The target is an ABM domain-containing protein from Chloroflexota.

Target sequence: MFYAINGIKLKPGVREEFVRLLEANARGASNEPGCISFNVIQDNSNPDVLWFIEAYEQEKDFEDHQQTLHFKEWHPHFNRMIEEFIPNADVMGYPIYPPASGWSENT

Starting binder sequence: SEEDRRLIRETRRVGRETVRLLREAARTQSPEAIEEARQGARRTKDAGADVWNAELQRIVIAMFNAVGALDEGQLAEARAIIADIRRRL

A model of the two together, with the target as the first chain:
Amino acid sequence: MFYAINGIKLKPGVREEFVRLLEANARGASNEPGCISFNVIQDNSNPDVLWFIEAYEQEKDFEDHQQTLHFKEWHPHFNRMIEEFIPNADVMGYPIYPPASGWSENT
Amino acid sequence: SEEDRRLIRETRRVGRETVRLLREAARTQSPEAIEEARQGARRTKDAGADVWNAELQRIVIAMFNAVGALDEGQLAEARAIIADIRRRL
Repeated sequence: MFYAINGIKLKPGVREEFVRLLEANARGASNEPGCISFNVIQDNSNPDVLWFIEAYEQEKDFEDHQQTLHFKEWHPHFNRMIEEFIPNADVMGYPIYPPASGWSENT
Repeated sequence: SEEDRRLIRETRRVGRETVRLLREAARTQSPEAIEEARQGARRTKDAGADVWNAELQRIVIAMFNAVGALDEGQLAEARAIIADIRRRL
């Protein structure tokens, strides 16, 4: 299982439109065979800061997500509507807890 | 496409100017130089907005990480990030 976590700050006044566009990409991502989850949360202290928390079966599935039509339609809007990436908020890795037996492989 | 390749080249060109600004900010550590580097990172992000390129996205993210390290006075970390960005451009 592979996690990608990313934090961004939105430009002023775009949050409602950004969330509408995000929903289409998130629905597309949720239908990808290698996407386990696709979550976006609003920062409790700043409503214009959003955190993307994505889980895939393998790192390759994250790369495949970036080749989909719904992603390619999405990313220009993402890039134009964000003001900045949050420093030190681009994290990729593998889950440690729960143990691997607690993930999707219950054998 | 030919347009995507043109946008990638332009984004890299803007990115190299931002590296220059980041290196100056690391050298002087002045708030003004750090702000100029931040604006450079924003310009680099905007230059690449119309093309998806995973490497350029990682470079833009790293530029904001470098600015954040400079803002916090973490000079050694900032210099390491800037050197990595420079190698990738």

Nothing here was measured: every structure and every effect on binding is a prediction.

The first round made the mutation G48N in the binder's second helix, where glycine had grazed the target's N79. According to the model, it likely weakened binding relative to the starting design, which remained the parent. No reliable placement emerged, so the contacts offered no explanation.

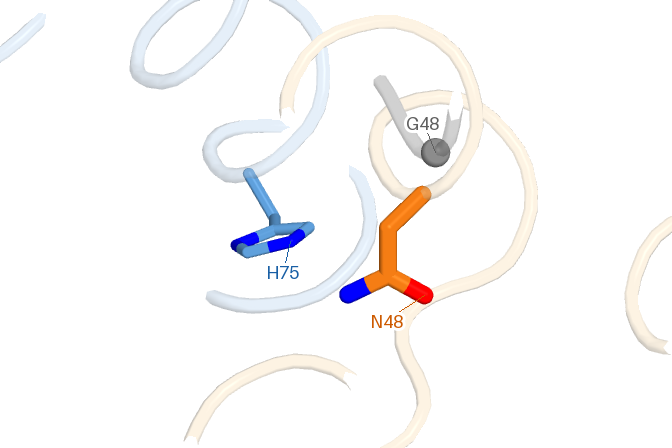
G48N near target H75, with the old side chain gray, the new one orange and target residues blue. Only one of the repeated predictions is pictured each time, with dashes for its possible hydrogen bonds; the text follows the consensus of the predictions, so the two can differ.

Next came K45R/I61Q. Binder K45 had hydrogen-bonded to the backbone of target N79 and I82 and rested against I82 and E83, while binder I61 lay against target F85 and D90. The predicted interface was far worse than the parent's. The complex was too uncertain to divide the blame.

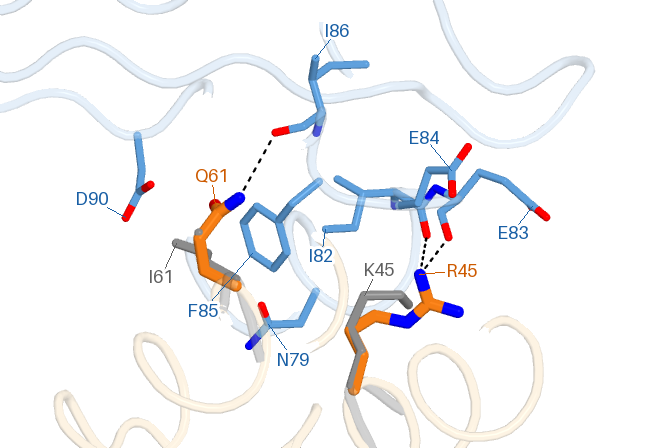
K45R/I61Q with target N79, I82, F85 and D90.

F64L changed a ring in the third helix that lay against target E84 and F85. With leucine in place, the target was predicted to be engaged far less well. No dependable pose was found, but the loss suggested that a smaller, nonaromatic side chain covered this patch poorly.

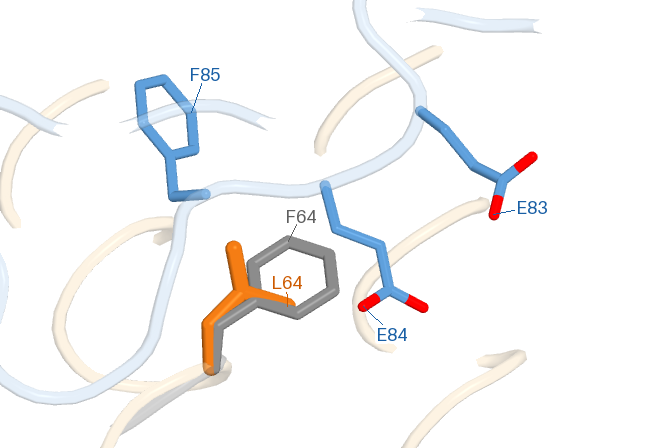
F64L overlaid on the parent's pose, with target E83, E84 and F85.

Q57E altered a third-helix glutamine that just brushed target F85. Predicted binding worsened, and the binder's position became uncertain. An added negative charge may have been unwelcome near a target surface already carrying E83, E84 and D90.

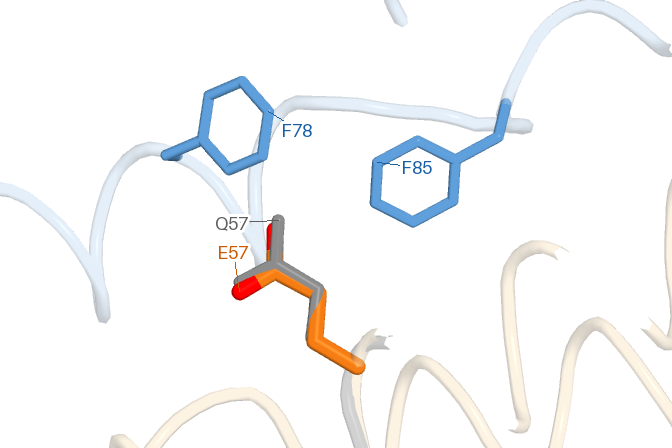
Q57E overlaid on the parent's pose, with target F78 and F85.

In R42K/I61K, the outgoing arginine had formed salt bridges with target E83 and E84, and the isoleucine had touched target F85 and D90. The variant was predicted to bind far better and became the parent. Binder K42 kept only the E83 bridge, K61 retained isoleucine's contacts and added a bridge to D90, and K45 now reached target F85. Lysine plausibly suited position 61 by offering a hydrocarbon stem to the ring and a positive tip to the acid, although neither mutation was tested alone.

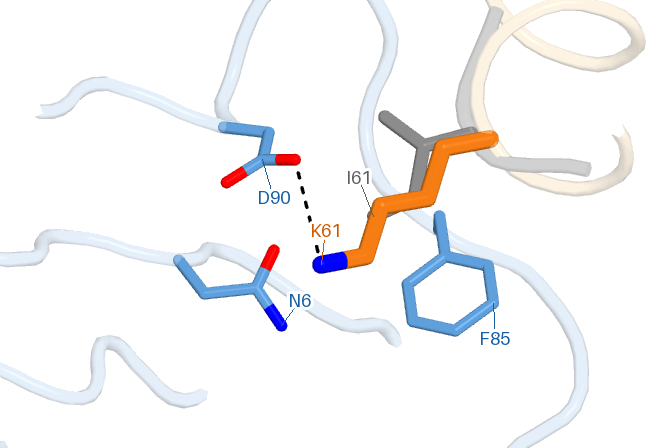
I61K with target N6, F85 and D90.

G48Q replaced the glycine that, in this parent, lightly touched target H75 and N79. The model indicated a large loss of binding. It could not place the binder reliably; perhaps glutamine was too long for the space.

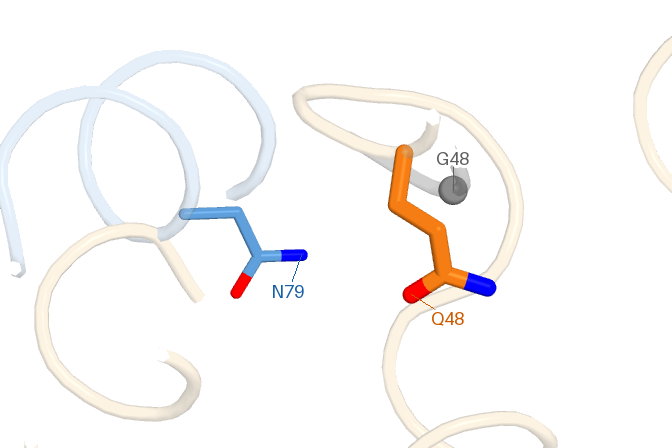
G48Q overlaid on the parent's pose, with target N79.

G48N/W52F changed the same glycine along with a loop tryptophan that lay against target Q66, F71 and H75. The computed interface fell far below the parent's, with no settled pose. The smaller ring may have covered less of that patch, but asparagine had also been unfavorable alone.

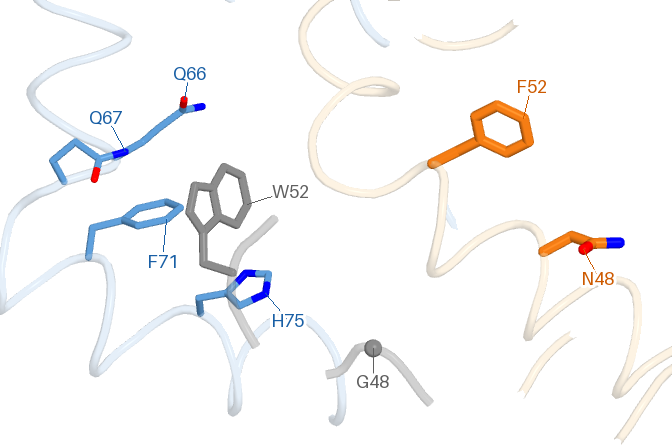
G48N/W52F overlaid on the parent's pose, with target Q66, Q67, F71 and H75.

A49V/F64Y altered a loop alanine touching target R80 and the ring beside target E84 and F85. With both in place, predicted engagement was far poorer. Yet valine added contacts with target P76 and N79, and tyrosine kept phenylalanine's partners. The contacts did not explain the loss, and touching more residues was no guarantee of improvement.

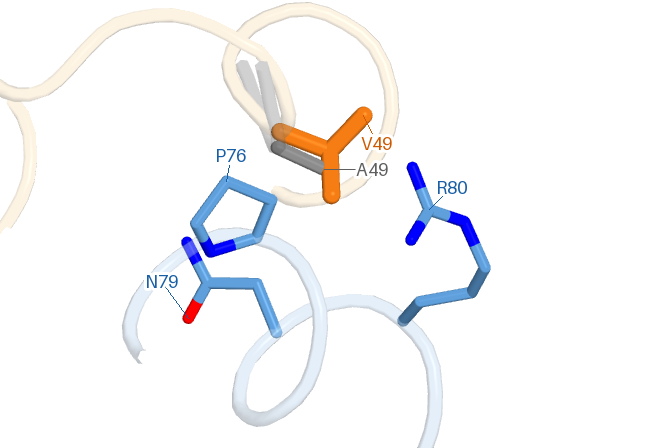
A49V with target P76, N79 and R80.

R38L/V60L replaced a second-helix arginine that skimmed target E84 and a third-helix valine resting on target F85. Modelled binding dropped sharply. L38 made no consistent contact and L60 still met F85, but binder K45 lost F85 and binder A49 lost target R80. The larger leucine at 60 may have shifted the binder, or the charge at 38 may have been missed.

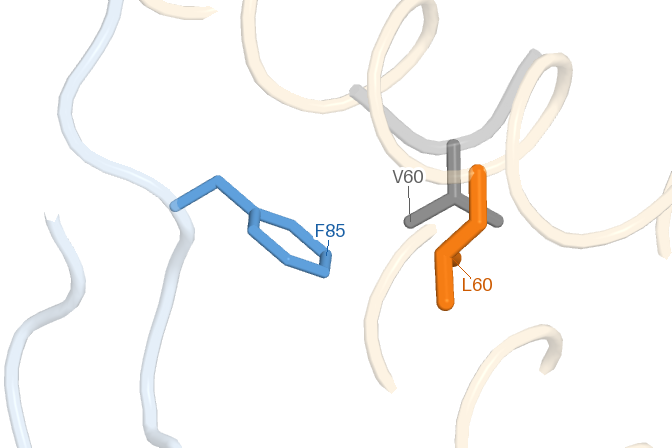
V60L with target F85.

K61Q/F64E changed the lysine bridging to target D90 and the ring against target E84 and F85. The variant was predicted to bind far worse. No trustworthy pose resulted, probably because it removed a favorable charge and put an acid beside E84.

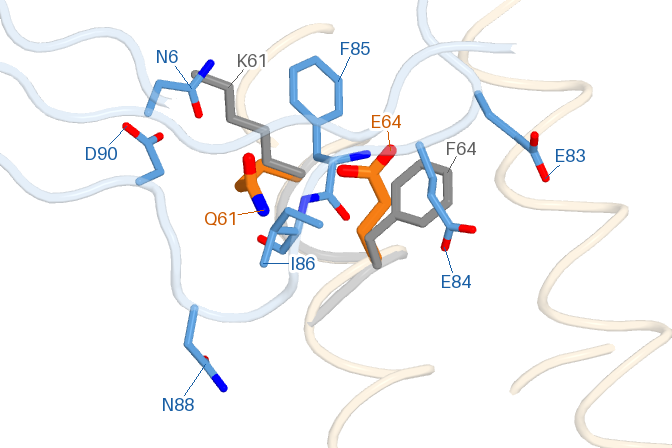
K61Q/F64E overlaid on the parent's pose, with target E84, F85 and D90.

R38N/K61E replaced two basic residues, one near target E84 and the other paired with target D90. By the model's account, binding was likely much diminished. The placement was uncertain, but reversing the charge at 61 would be expected to turn attraction to D90 into repulsion.

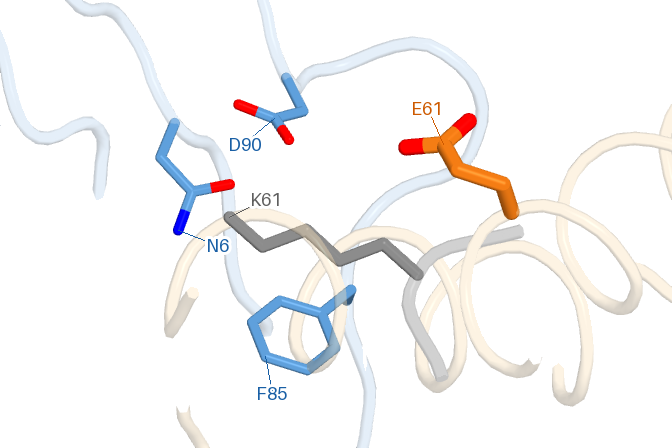
K61E overlaid on the parent's pose, with target N6, F85 and D90.

D46E lengthened a second-helix acid that made only glancing contact with target K11 and N79. The predicted interface was about equal to that of the parent, which was retained. Glutamate formed a salt bridge with K11, and binder A49 gained contact with N79. Surface salt bridges can yield little, since both charges must give up some water.

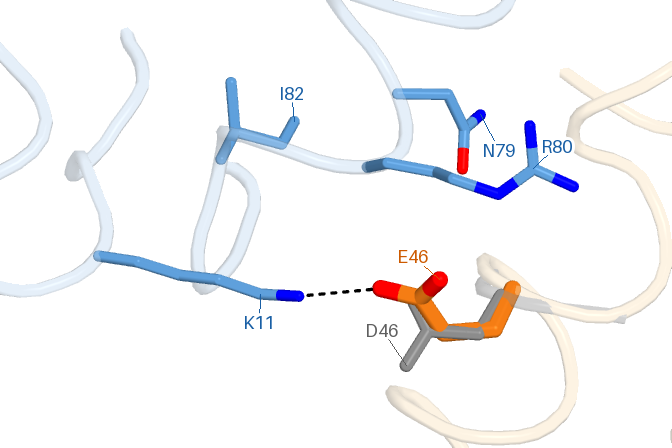
D46E with target K11, N79, R80 and I82.

K61V/F64L altered two residues resting on target F85, the lysine also bridging to D90. With this pair, the target was predicted to be held far more weakly. Although no clear pose emerged, the result agreed with that of F64L alone, and valine could not supply the salt bridge.

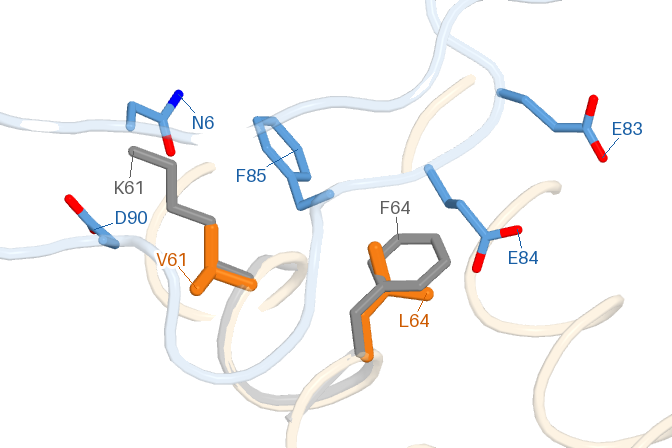
K61V/F64L overlaid on the parent's pose, with target E84, F85 and D90.

G48N/F64W changed the glycine near target H75 and N79 and the phenylalanine against target E84 and F85. Predicted binding improved, and this became the parent. N48 made a backbone hydrogen bond to H75, W64 kept both contacts, and binder K45 gained packing and a backbone hydrogen bond with N79. Tryptophan's broader ring may have seated the binder better. Because G48N had appeared in two poorer variants, its effect might have depended on its partner; F64W was never tested alone.

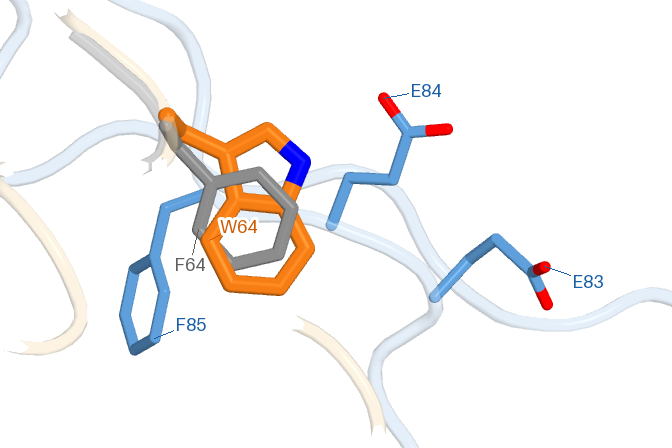
F64W with target E83, E84 and F85.

W52F/V67I changed the tryptophan against target Q66, F71 and H75 and a third-helix valine with no lasting target contact. The model pointed to much weaker binding and gave no firm pose. This second loss involving W52F suggested that the larger ring mattered, though neither round isolated it.

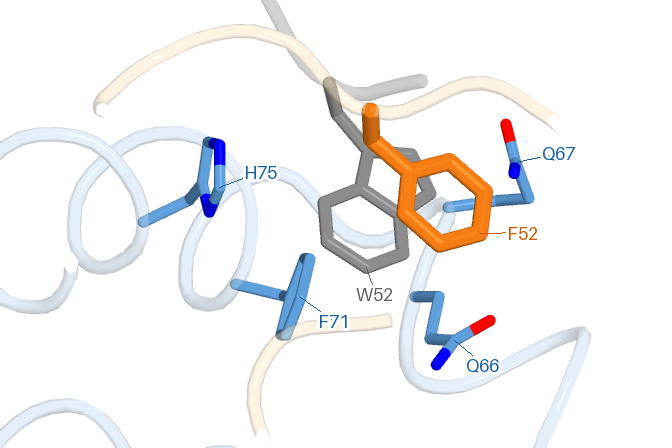
W52F overlaid on the parent's pose, with target Q66, Q67, F71 and H75.

D71E lengthened a third-helix acid that had no regular contact with the target. The computed interface was better than the parent's, and the mutation was carried forward. E71 likewise stayed clear of the target, but binder N48 gained a backbone hydrogen bond to target N79. Any benefit was presumably indirect, perhaps through glutamate's greater preference for helices.

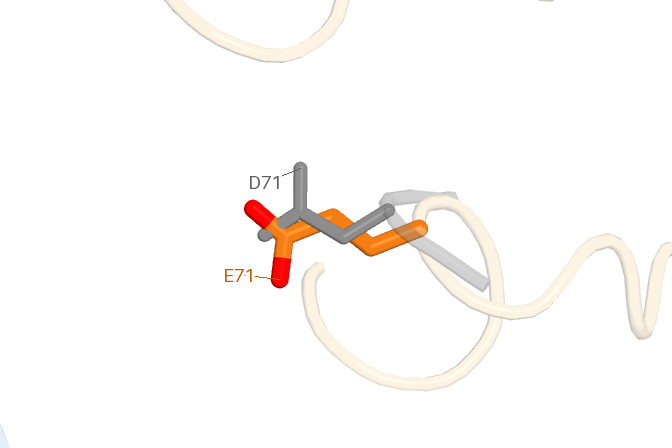
D71E, with no target residue close enough to be drawn.

K45L/W64F replaced the lysine that hydrogen-bonded to the backbone of target N79 and I82, and the tryptophan that by now also hydrogen-bonded to target E84. With these in place, predicted engagement was poorer than the parent's. L45 still touched N79 and I82 but no longer F85, and both side chains lost their hydrogen bonds. Binder N48 also lost its bond to N79. New contacts from binder A49 to N79 and Q57 to F85 apparently did not compensate.

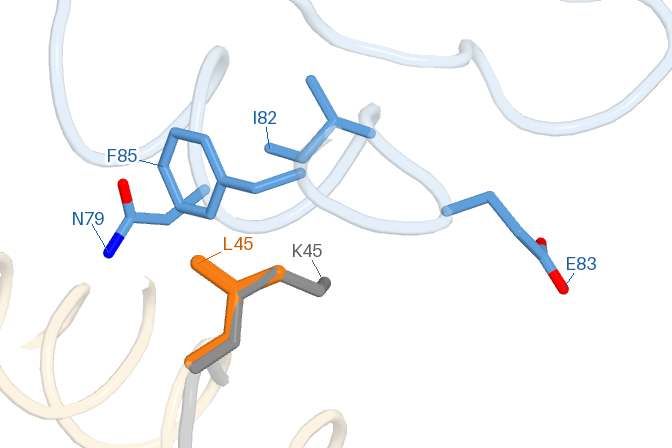
K45L with target N79, I82, E83 and F85.

K45A/Q57E changed that same lysine and the glutamine now hydrogen-bonded to target N79. Predicted binding worsened greatly, and no convincing pose remained. Alanine could not reproduce lysine's reach or side-chain bonds, and Q57E had already been unfavorable alone, so both may have contributed.

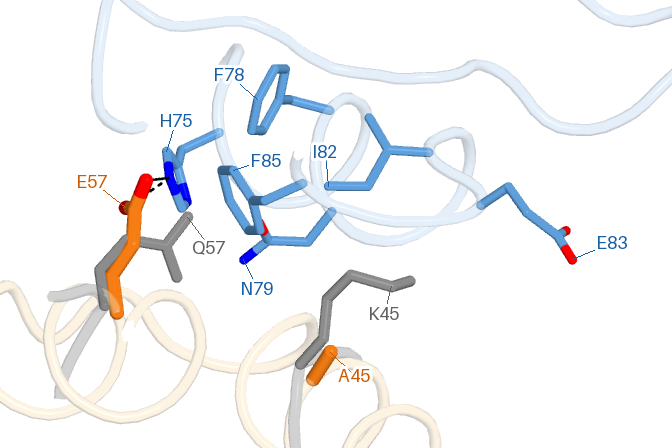
K45A/Q57E overlaid on the parent's pose, with target N79, I82, E83 and F85.

The best design overall was therefore R42K/G48N/I61K/F64W/D71E, predicted to bind far better than the start through a confidently modelled interface.

Final binder sequence: SEEDRRLIRETRRVGRETVRLLREAARTQSPEAIEEARQGAKRTKDANADVWNAELQRIVKAMWNAVGALEEGQLAEARAIIADIRRRL

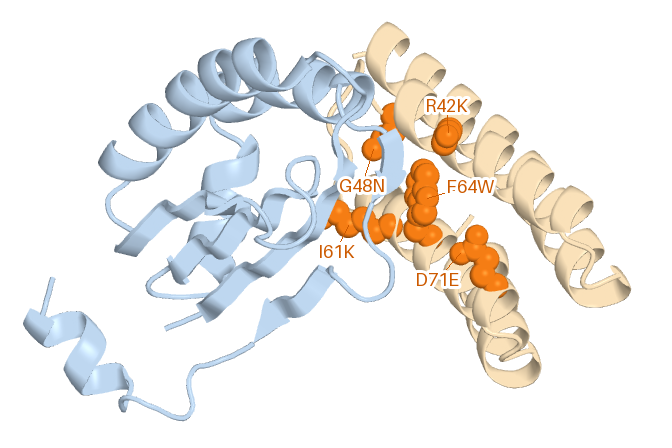
The final complex, with the target pale blue, the binder pale orange and side chains that differ from the start as orange spheres.

The predictions favored a binder that surrounded target F85 with nonpolar surface and met the nearby acids with positive charge. Binder V60, the stem of K61 and a large aromatic at 64, best seen as tryptophan, covered F85. Basic residues at 38, 42 and 61 paired with target E84, E83 and D90, respectively. Binder K45, N48, Q57 and N65 supplied hydrogen bonds to target H75, N79, I82 and N88. In the binder's loop, W52 covered target Q66, F71 and H75, while A49 and D50 met target R80.

The predictions argued against leucine at 64, glutamate at 57 and glutamine at 48, and supported asparagine at 48 only alongside W64. Less directly, since the evidence came from paired mutations, they discouraged replacing K45 or K61, shrinking W52, enlarging A49 or V60, and placing acids at 61 or 64.